# Tuning a Nanobody Against a Putative Pterin-4-alpha-carbinolamine Dehydratase

Target, a putative pterin-4-alpha-carbinolamine dehydratase from Hyphomicrobiales: MFRGIFRTYGSPGKRVNLKPSPGSIESQFVKETNMSERLSREARSAAVNELSGWSEVAGREAIARTFTFRDFNEAFGFMARVALVAEKSDHHPEWRNVYRTVEVVLATHDAGGVTERDIKLAEAMNAIARQFGVI
Starting binder, a nanobody: QVQLQESGGGLVQAGGSLRLSCAASGSIDSGYIMGWYRQAPGKEREFVAAILYDGNTYYADSVKGRFTISRDNAKNTVYLQMNSLKPEDTAVYYCAVKDIFSPKFQYWGQGTQVTVSS

Predicted structure:
């Protein structure tokens, strides 16, 4: 009986406590305990000044950038690559796509403002956009 | 196009209360943030409060705990309940609306005067 040797098919008793392995990409993204802390006004302003194309948003504590690509293929390709990064870091943008334009707002809802997670995702978005020639 | 009409301003003694209303005409949906700014004589227009369609709110430090913003999405109306008013709150109060993705507020009302006497 296969369950006598070991056992485990789609059933109770399988391993339910799956943790990321040490050194996994997920483990790397979780290592910074202060990345979820709301940035001070000064730290946020300094970080945004180093982020090409990003600005602070009126009426909420958030940062924003609009990306314009050559066509829809590039805009969707940008969004697809960003989606993979966002899912791995468990941090997702507010965004809207119309044709070749992608409008983005980043904020950390649980922190009530902008955190280092928003800054890191903005950096990743800029890096991916550069691969399509968007500075 | 969005047009905004403020009401509820007036003269009140320090420590008193006022409630401002702003009705929006035109299409306002979940893609818009509504808020209030104010401008005292000789000063720049300053942020007071904003509210998202889902009810999340943001306040300037100078009004936290005294002012409450709310919205009625069915009426396209935003309210500002102003309690514990101080002479420093004297200003023209402007209703403002923006697209959630816009960095700046796009639509503005004519303003309503609030005067707090000492």
């Amino acid at each position: 009986m296969f369950r006598g040797i070991f056992r485990t098919y789609g059933s109770p008793g399988k391993r339910v406590n799956l943790k990321p392995s040490p050194g996994s990409i997920e483990s790397q993204f979780v290592k910074e305990t202060n990345m979820s802390e709301r940035l001070s006004r000064e730290a946020r302003s300094a970080a945004v000044n180093e982020l090409s194309g990003w600005s602070e948003v009126a009426g909420r504590e958030a940062i924003a950038r609009t990306f314009t690509f050559r066509d829809f293929n590039e805009a969707f390709g940008f969004m697809a690559r960003v989606a993979l990064v966002a899912e791995k870091s468990d941090h997702h943008p507010e965004w809207r796509n119309v044709y070749r334009t992608v409008e983005v707002v980043l904020a950390t809802h649980d922190a009530g403002g902008v955190t280092e997670r928003d800054i890191k995702l903005a950096e990743a978005m800029n890096a991916i956009a550069r691969q399509f020639g968007v500075i | 196009q969005v047009q905004l009409q403020e009401s509820g301003g007036g003269l009140v003694q320090a420590g008193g209360s006022l409630r401002l209303s702003c009705a929006a005409s035109g299409s306002i949906d979940s893609g818009y943030i509504m808020g209030w700014y104010r401008q005292a004589p000789g000063k720049e227009r300053e942020f007071v409060a904003a509210i998202l369609y889902d009810g999340n709110t943001y306040y300037a430090d100078s009004v936290k705990g005294r002012f409450t913003i709310s919205r009625d999405n069915a009426k396209n109306t935003v309210y500002l309940q102003m309690n514990s008013l101080k002479p420093e709150d004297t200003a023209v109060y402007y209703c403002a609306v923006k697209d959630i993705f816009s960095p700046k507020f796009q639509y503005w009302g004519q303003g309503t005067q609030v005067t707090v006497s000492s």

Every structure here is computed, and so is every change in binding, which a model judges from predicted interfaces; nothing has been measured.

## F105Y

Problem: The starting design is the current lead, with residues numbered straight along each chain. Its F105, in CDR3, rests on the target's A58 and G59. Will F105Y let the binder engage the target more strongly?

Solution: No, the prediction is far less strongly, and the current lead stays. The model finds no placement of Y105 it can trust, so there are no new contacts to read. Tyrosine keeps the ring but adds a polar hydroxyl, which is probably unwelcome against alanine and glycine.

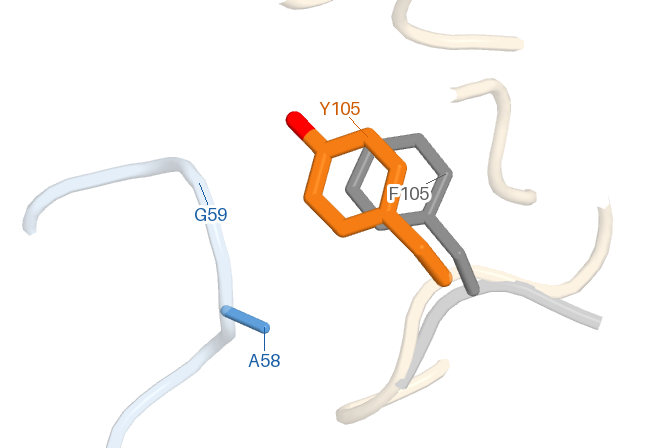
F105Y in close-up, with the old side chain in gray, the new one in orange and the target's A58 and G59 in blue. Dashes in these pictures mark polar contacts in a single prediction; a bond that most other predictions lack is treated as absent in the text.

## F101W

Problem: Binder residue F101, also in CDR3, lies against a broad patch of the target: E94, W95, R96, E103 and V105. Statement: F101W would impair recognition of the target. True?

Solution: True, recognition is predicted to be badly impaired, and the current lead is kept. The mutant's pose is too uncertain to say where W101 goes. Both side chains are aromatic, so the likelier trouble is size: tryptophan is bulkier than phenylalanine.

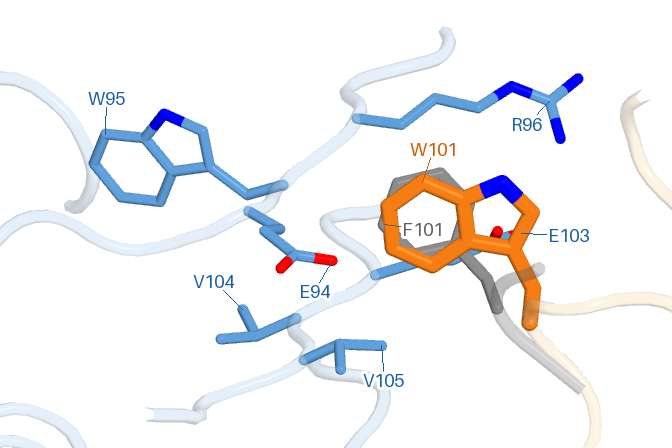
F101W, shown with target residues E94, W95, R96, E103, V104 and V105.

## P103A

Problem: P103 in CDR3 meets the target through its backbone, which hydrogen-bonds to the backbone of A58. Does P103A impair binding of this binder to the target?

Solution: No; predicted binding is left about as it was. With no gain to bank, the current lead keeps its proline. A103 makes the same backbone hydrogen bond to A58. That fits the chemistry, since the bond does not depend on the side chain being swapped.

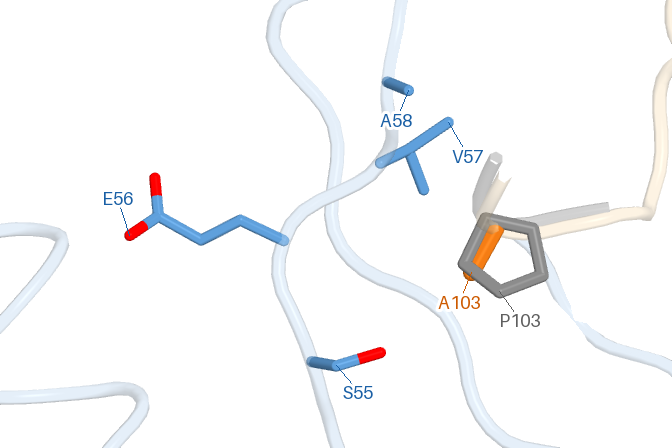
P103A, shown with target residues S55, E56, V57 and A58.

## I100R

Problem: I100, between D99 and F101 in CDR3, makes only light contact with the target's R60, E94 and V105. Will I100R let the binder engage the target more strongly?

Solution: Yes, more strongly, by the model's prediction, and this mutant becomes the current lead. The contacts remain slight: R100 grazes E94 and V105 and no longer touches R60. They explain little by themselves, but a positive charge near the acidic E94 is plausibly favorable.

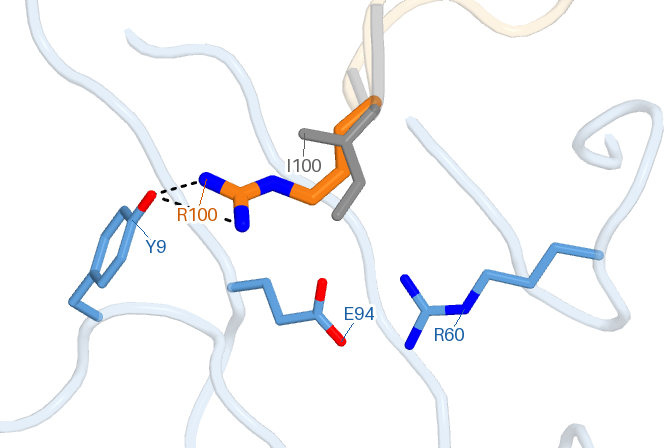
I100R, shown with target residues Y9, R60 and E94.

## L52V with F101G

Problem: Two edits arrive together. In CDR2, L52 rests on the target's R60; in CDR3, F101 covers E94, W95, R96, E103, V104 and V105. Statement: L52V with F101G would impair recognition of the target. True?

Solution: True, recognition is predicted to be severely impaired, and the current lead stands. Neither new residue has a dependable position. Glycine has no side chain to cover F101's patch, a likely loss, but the pairing hides how much L52V contributes.

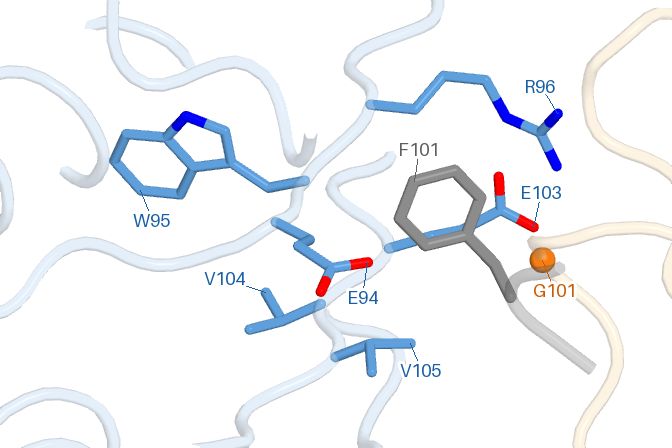
F101G laid onto the earlier design's pose, with target residues E94, W95, R96, E103, V104 and V105.

## F105Y, on the R100 background

Problem: The tyrosine edit returns, now in a lead that carries R100. F105 still rests on the target's A58 and G59. Does F105Y impair binding of this binder to the target?

Solution: Yes, binding is predicted to be heavily impaired, and the current lead is unchanged. Again Y105 has no reliable pose. The new arginine does not rescue the edit, so the added hydroxyl remains the simplest suspect.

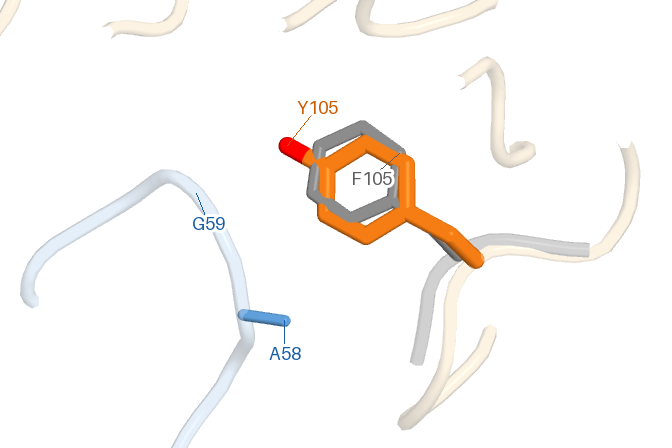
F105Y laid onto the earlier design's pose, with target residues A58 and G59.

## F105Q

Problem: Here the ring at 105 goes altogether. F105 touches the target's A58 and G59, and glutamine would replace it with a flexible, polar chain. Will F105Q let the binder engage the target more strongly?

Solution: No, far less strongly, the model predicts, and the current lead holds its place. Q105 cannot be placed with confidence. Like tyrosine, glutamine brings polarity to a spot where phenylalanine offers only a greasy surface, and that is the probable common fault.

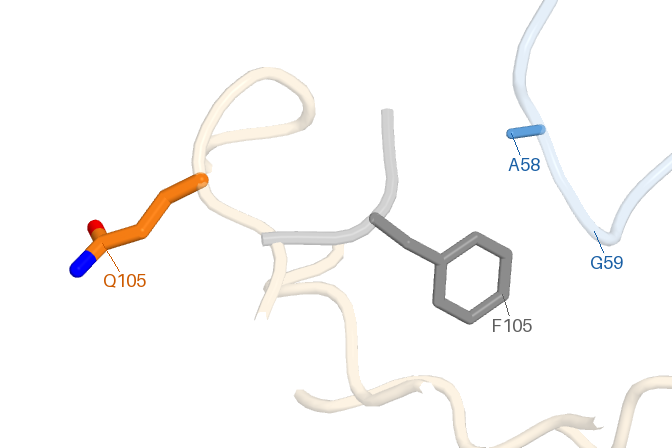
F105Q laid onto the earlier design's pose, with target residues A58 and G59.

## K98R with P103F

Problem: Both edits fall in CDR3. K98 lightly touches the target's V57 and A58, while P103 makes its backbone hydrogen bond to A58. Statement: K98R with P103F would impair recognition of the target. True?

Solution: True, the predicted impairment is large, and the current lead remains. The model settles on no clear position for R98 or F103. Lysine to arginine keeps the charge, whereas phenylalanine adds considerable bulk, so P103F may be the costlier edit; the pair cannot prove it.

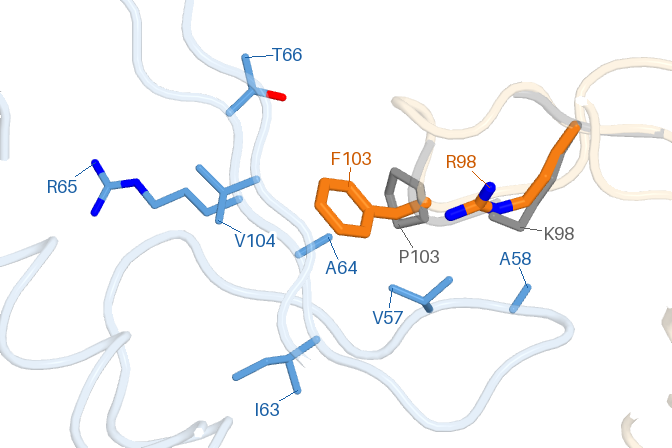
K98R and P103F laid onto the earlier design's pose, with target residues including V57, A58, I63 and V104.

## Y58L with F105W

Problem: Y58 in CDR2 rests on the target's R60, and F105 in CDR3 on A58 and G59. Does Y58L with F105W impair binding of this binder to the target?

Solution: Yes, binding is predicted to be greatly impaired, and the current lead carries on. Neither L58 nor W105 gets a trustworthy pose. Tryptophan is larger than phenylalanine and may not fit at 105, but losing tyrosine at 58 could matter too. This mutant cannot separate them.

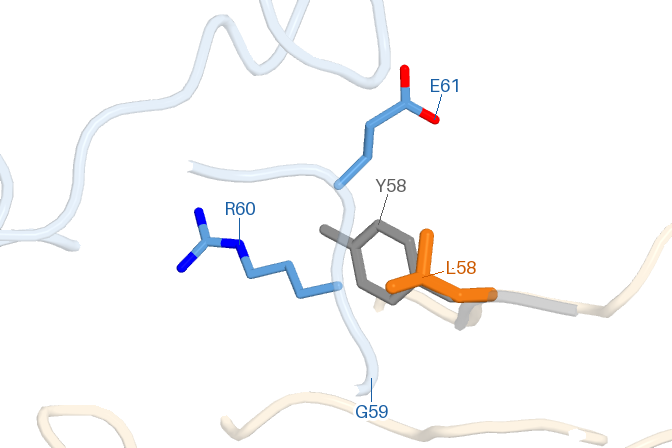
Y58L laid onto the earlier design's pose, with target residues G59, R60 and E61.

## D99Y

Problem: D99 in CDR3 forms a salt bridge with the target's R96. Will D99Y let the binder engage the target more strongly?

Solution: No, far less strongly, according to the prediction, so the current lead keeps its aspartate. The pose of Y99 is unclear. Tyrosine has no negative charge with which to answer R96, so the lost salt bridge is the likely reason.

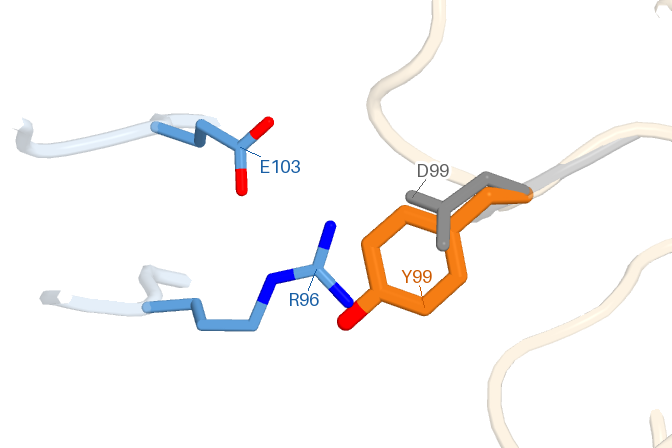
D99Y laid onto the earlier design's pose, with target residues R96 and E103.

## Y58N

Problem: Y58 comes up alone this time, still resting on the target's R60. Asparagine is smaller and has no ring. Statement: Y58N would impair recognition of the target. True?

Solution: Not true; recognition is predicted to improve, and this mutant is the new current lead. N58 makes only light contact with G59, R60 and E61. Those contacts do not really account for the gain, though a small polar side chain may sit comfortably near two charged residues.

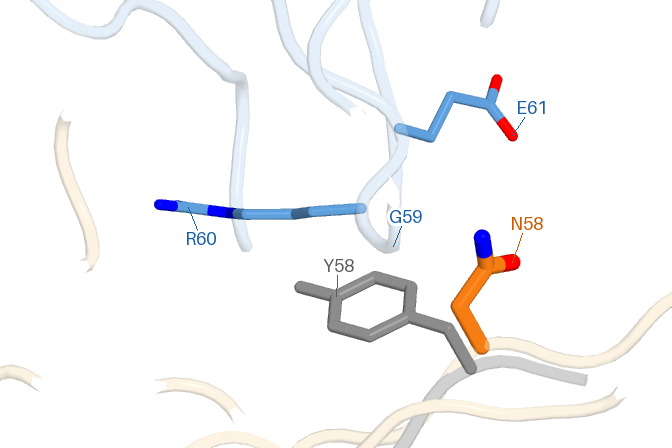
Y58N, shown with target residues G59, R60 and E61.

## G31I with S102K

Problem: G31 in CDR1 has no steady contact with the target, and S102 in CDR3 only brushes V57. Does G31I with S102K impair binding of this binder to the target?

Solution: No, it improves predicted binding, and the double mutant becomes the current lead. K102 forms a salt bridge with the target's E103, despite lying near the like-charged R96. I31 still has no steady contact. Elsewhere, the binder's I33 now rests on R60, and its D99 no longer sits close to the like-charged E103. The new salt bridge probably helps, but the edits were not tested apart.

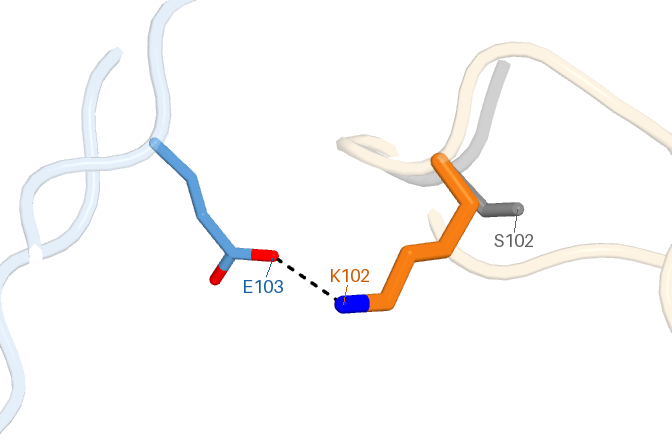
S102K, shown with target residue E103.

## L52F

Problem: L52 in CDR2 rests on the target's R60. Phenylalanine is also hydrophobic, but larger and aromatic. Will L52F let the binder engage the target more strongly?

Solution: No, far less strongly, in the model's prediction, and the current lead stays. F52 has no settled pose. Since hydrophobicity is kept, the added size is the likelier problem.

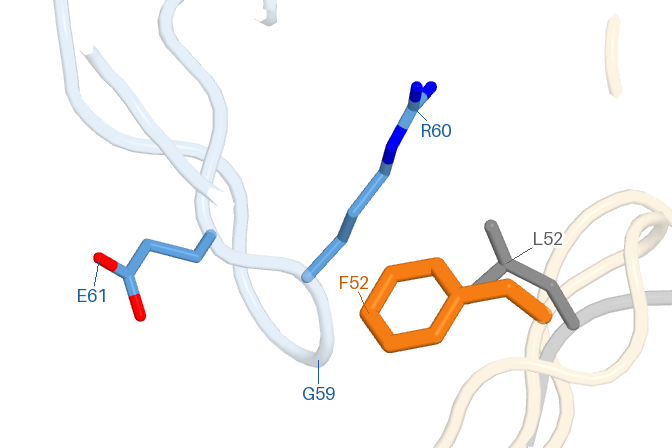
L52F laid onto the earlier design's pose, with target residues G59, R60 and E61.

## L52S

Problem: Now the side chain at 52 shrinks and turns polar, where leucine has been resting on the target's R60. Statement: L52S would impair recognition of the target. True?

Solution: True, recognition is predicted to be impaired, though less drastically than with phenylalanine. The current lead is kept. S52 has no steady contact with the target; serine is probably too small to replace leucine's contact with R60.

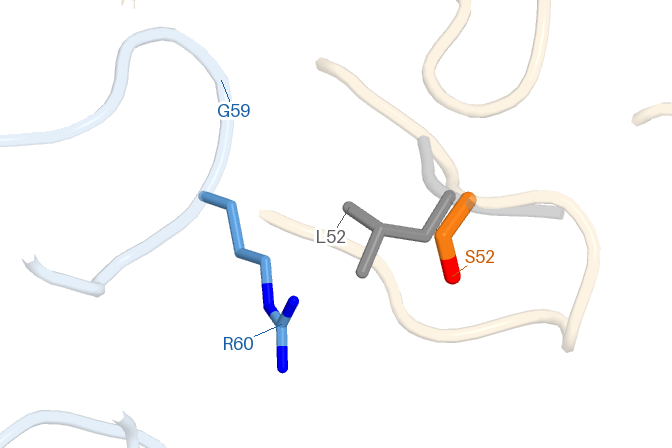
L52S, shown with target residues G59 and R60.

## L52Q

Problem: Glutamine is closer to leucine in size, but polar. The contact at stake is again L52 against the target's R60. Does L52Q impair binding of this binder to the target?

Solution: Yes, binding is predicted to be impaired, plainly but not drastically, and the current lead survives. Q52 does rest on R60, yet the binder's I33 loses its own contact there. Holding R60 is evidently not enough; leucine's greasy character may matter as well.

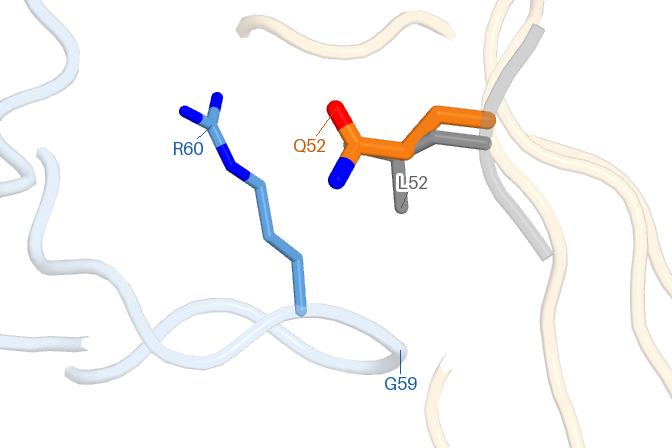
L52Q, shown with target residues G59 and R60.

## F101K

Problem: F101 spans the target's E94, W95, R96, E103, V104 and V105. Two of those are acidic, which might seem to invite a lysine. Will F101K let the binder engage the target more strongly?

Solution: No, far less strongly, the model predicts, and the current lead is retained. K101 has no dependable pose. Lysine gives up the aromatic ring that covers this mixed patch, and its charge apparently does not compensate.

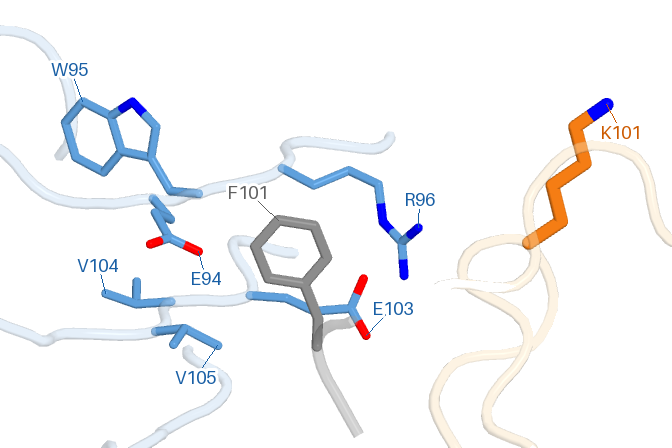
F101K laid onto the earlier design's pose, with target residues E94, W95, R96, E103, V104 and V105.

## I33K

Problem: I33 in CDR1 rests on the target's R60. Statement: I33K would impair recognition of the target. True?

Solution: True, recognition is predicted to be badly impaired, and the current lead is unchanged. K33 cannot be placed reliably. A positive lysine facing a positive arginine would be expected to repel it.

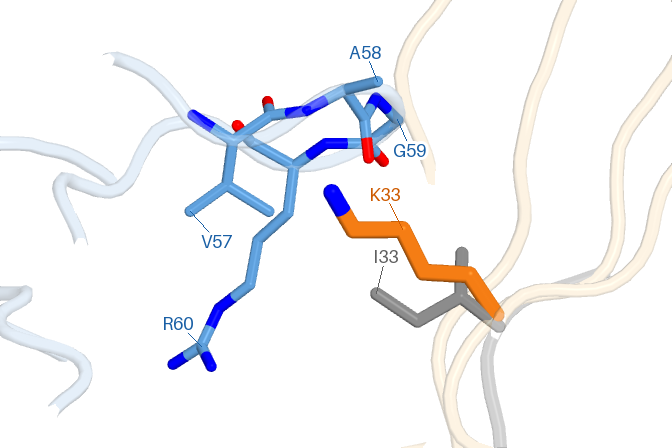
I33K laid onto the earlier design's pose, with target residues V57, A58, G59 and R60.

## The final design

The best design carries G31I, Y58N, I100R and S102K, and is predicted to bind far better than the start. The model is confident of its interface, in which R100 now forms a salt bridge with the target's E94.

Final design: QVQLQESGGGLVQAGGSLRLSCAASGSIDSIYIMGWYRQAPGKEREFVAAILYDGNTNYADSVKGRFTISRDNAKNTVYLQMNSLKPEDTAVYYCAVKDRFKPKFQYWGQGTQVTVSS

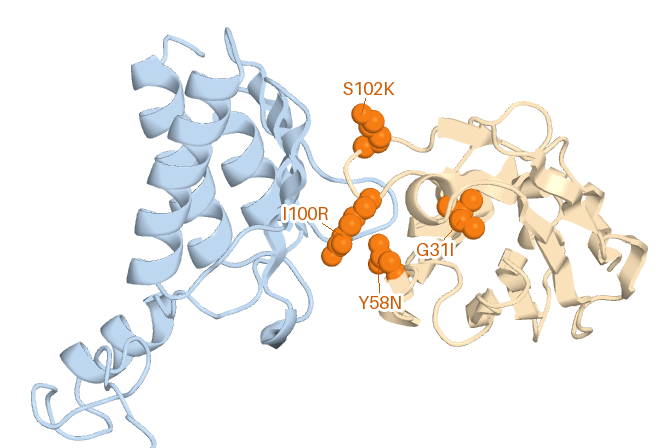
The whole final complex, with the target in pale blue, the binder in pale orange and the side chains that differ from the start as orange spheres.

## What this target wants from a binder

The predictions favor phenylalanine at two CDR3 positions. F101 covers the patch from E94 to V105, and tryptophan or lysine there fares far worse, as does glycine alongside L52V. F105 rests on A58 and G59, where tyrosine and glutamine fail; tryptophan fails too, though only tested beside Y58L.

Around these, charge should be matched. Keep an acid at 99 for R96. Favor arginine at 100, near E94, and lysine at 102, which pairs with E103, remembering that K102 arrived with G31I.

Near R60, the predictions favor leucine at 52 over anything larger, smaller or polar, and an uncharged, greasy residue at 33 over lysine. Asparagine suits 58 better than tyrosine, for reasons the contacts leave open. At 103 the backbone does the work, so alanine is tolerated; phenylalanine is a risk, though it was only tried with K98R.

Avoid, above all, adding polarity or bulk at 105, giving up the ring at 101, or placing a positive charge against R60 from position 33.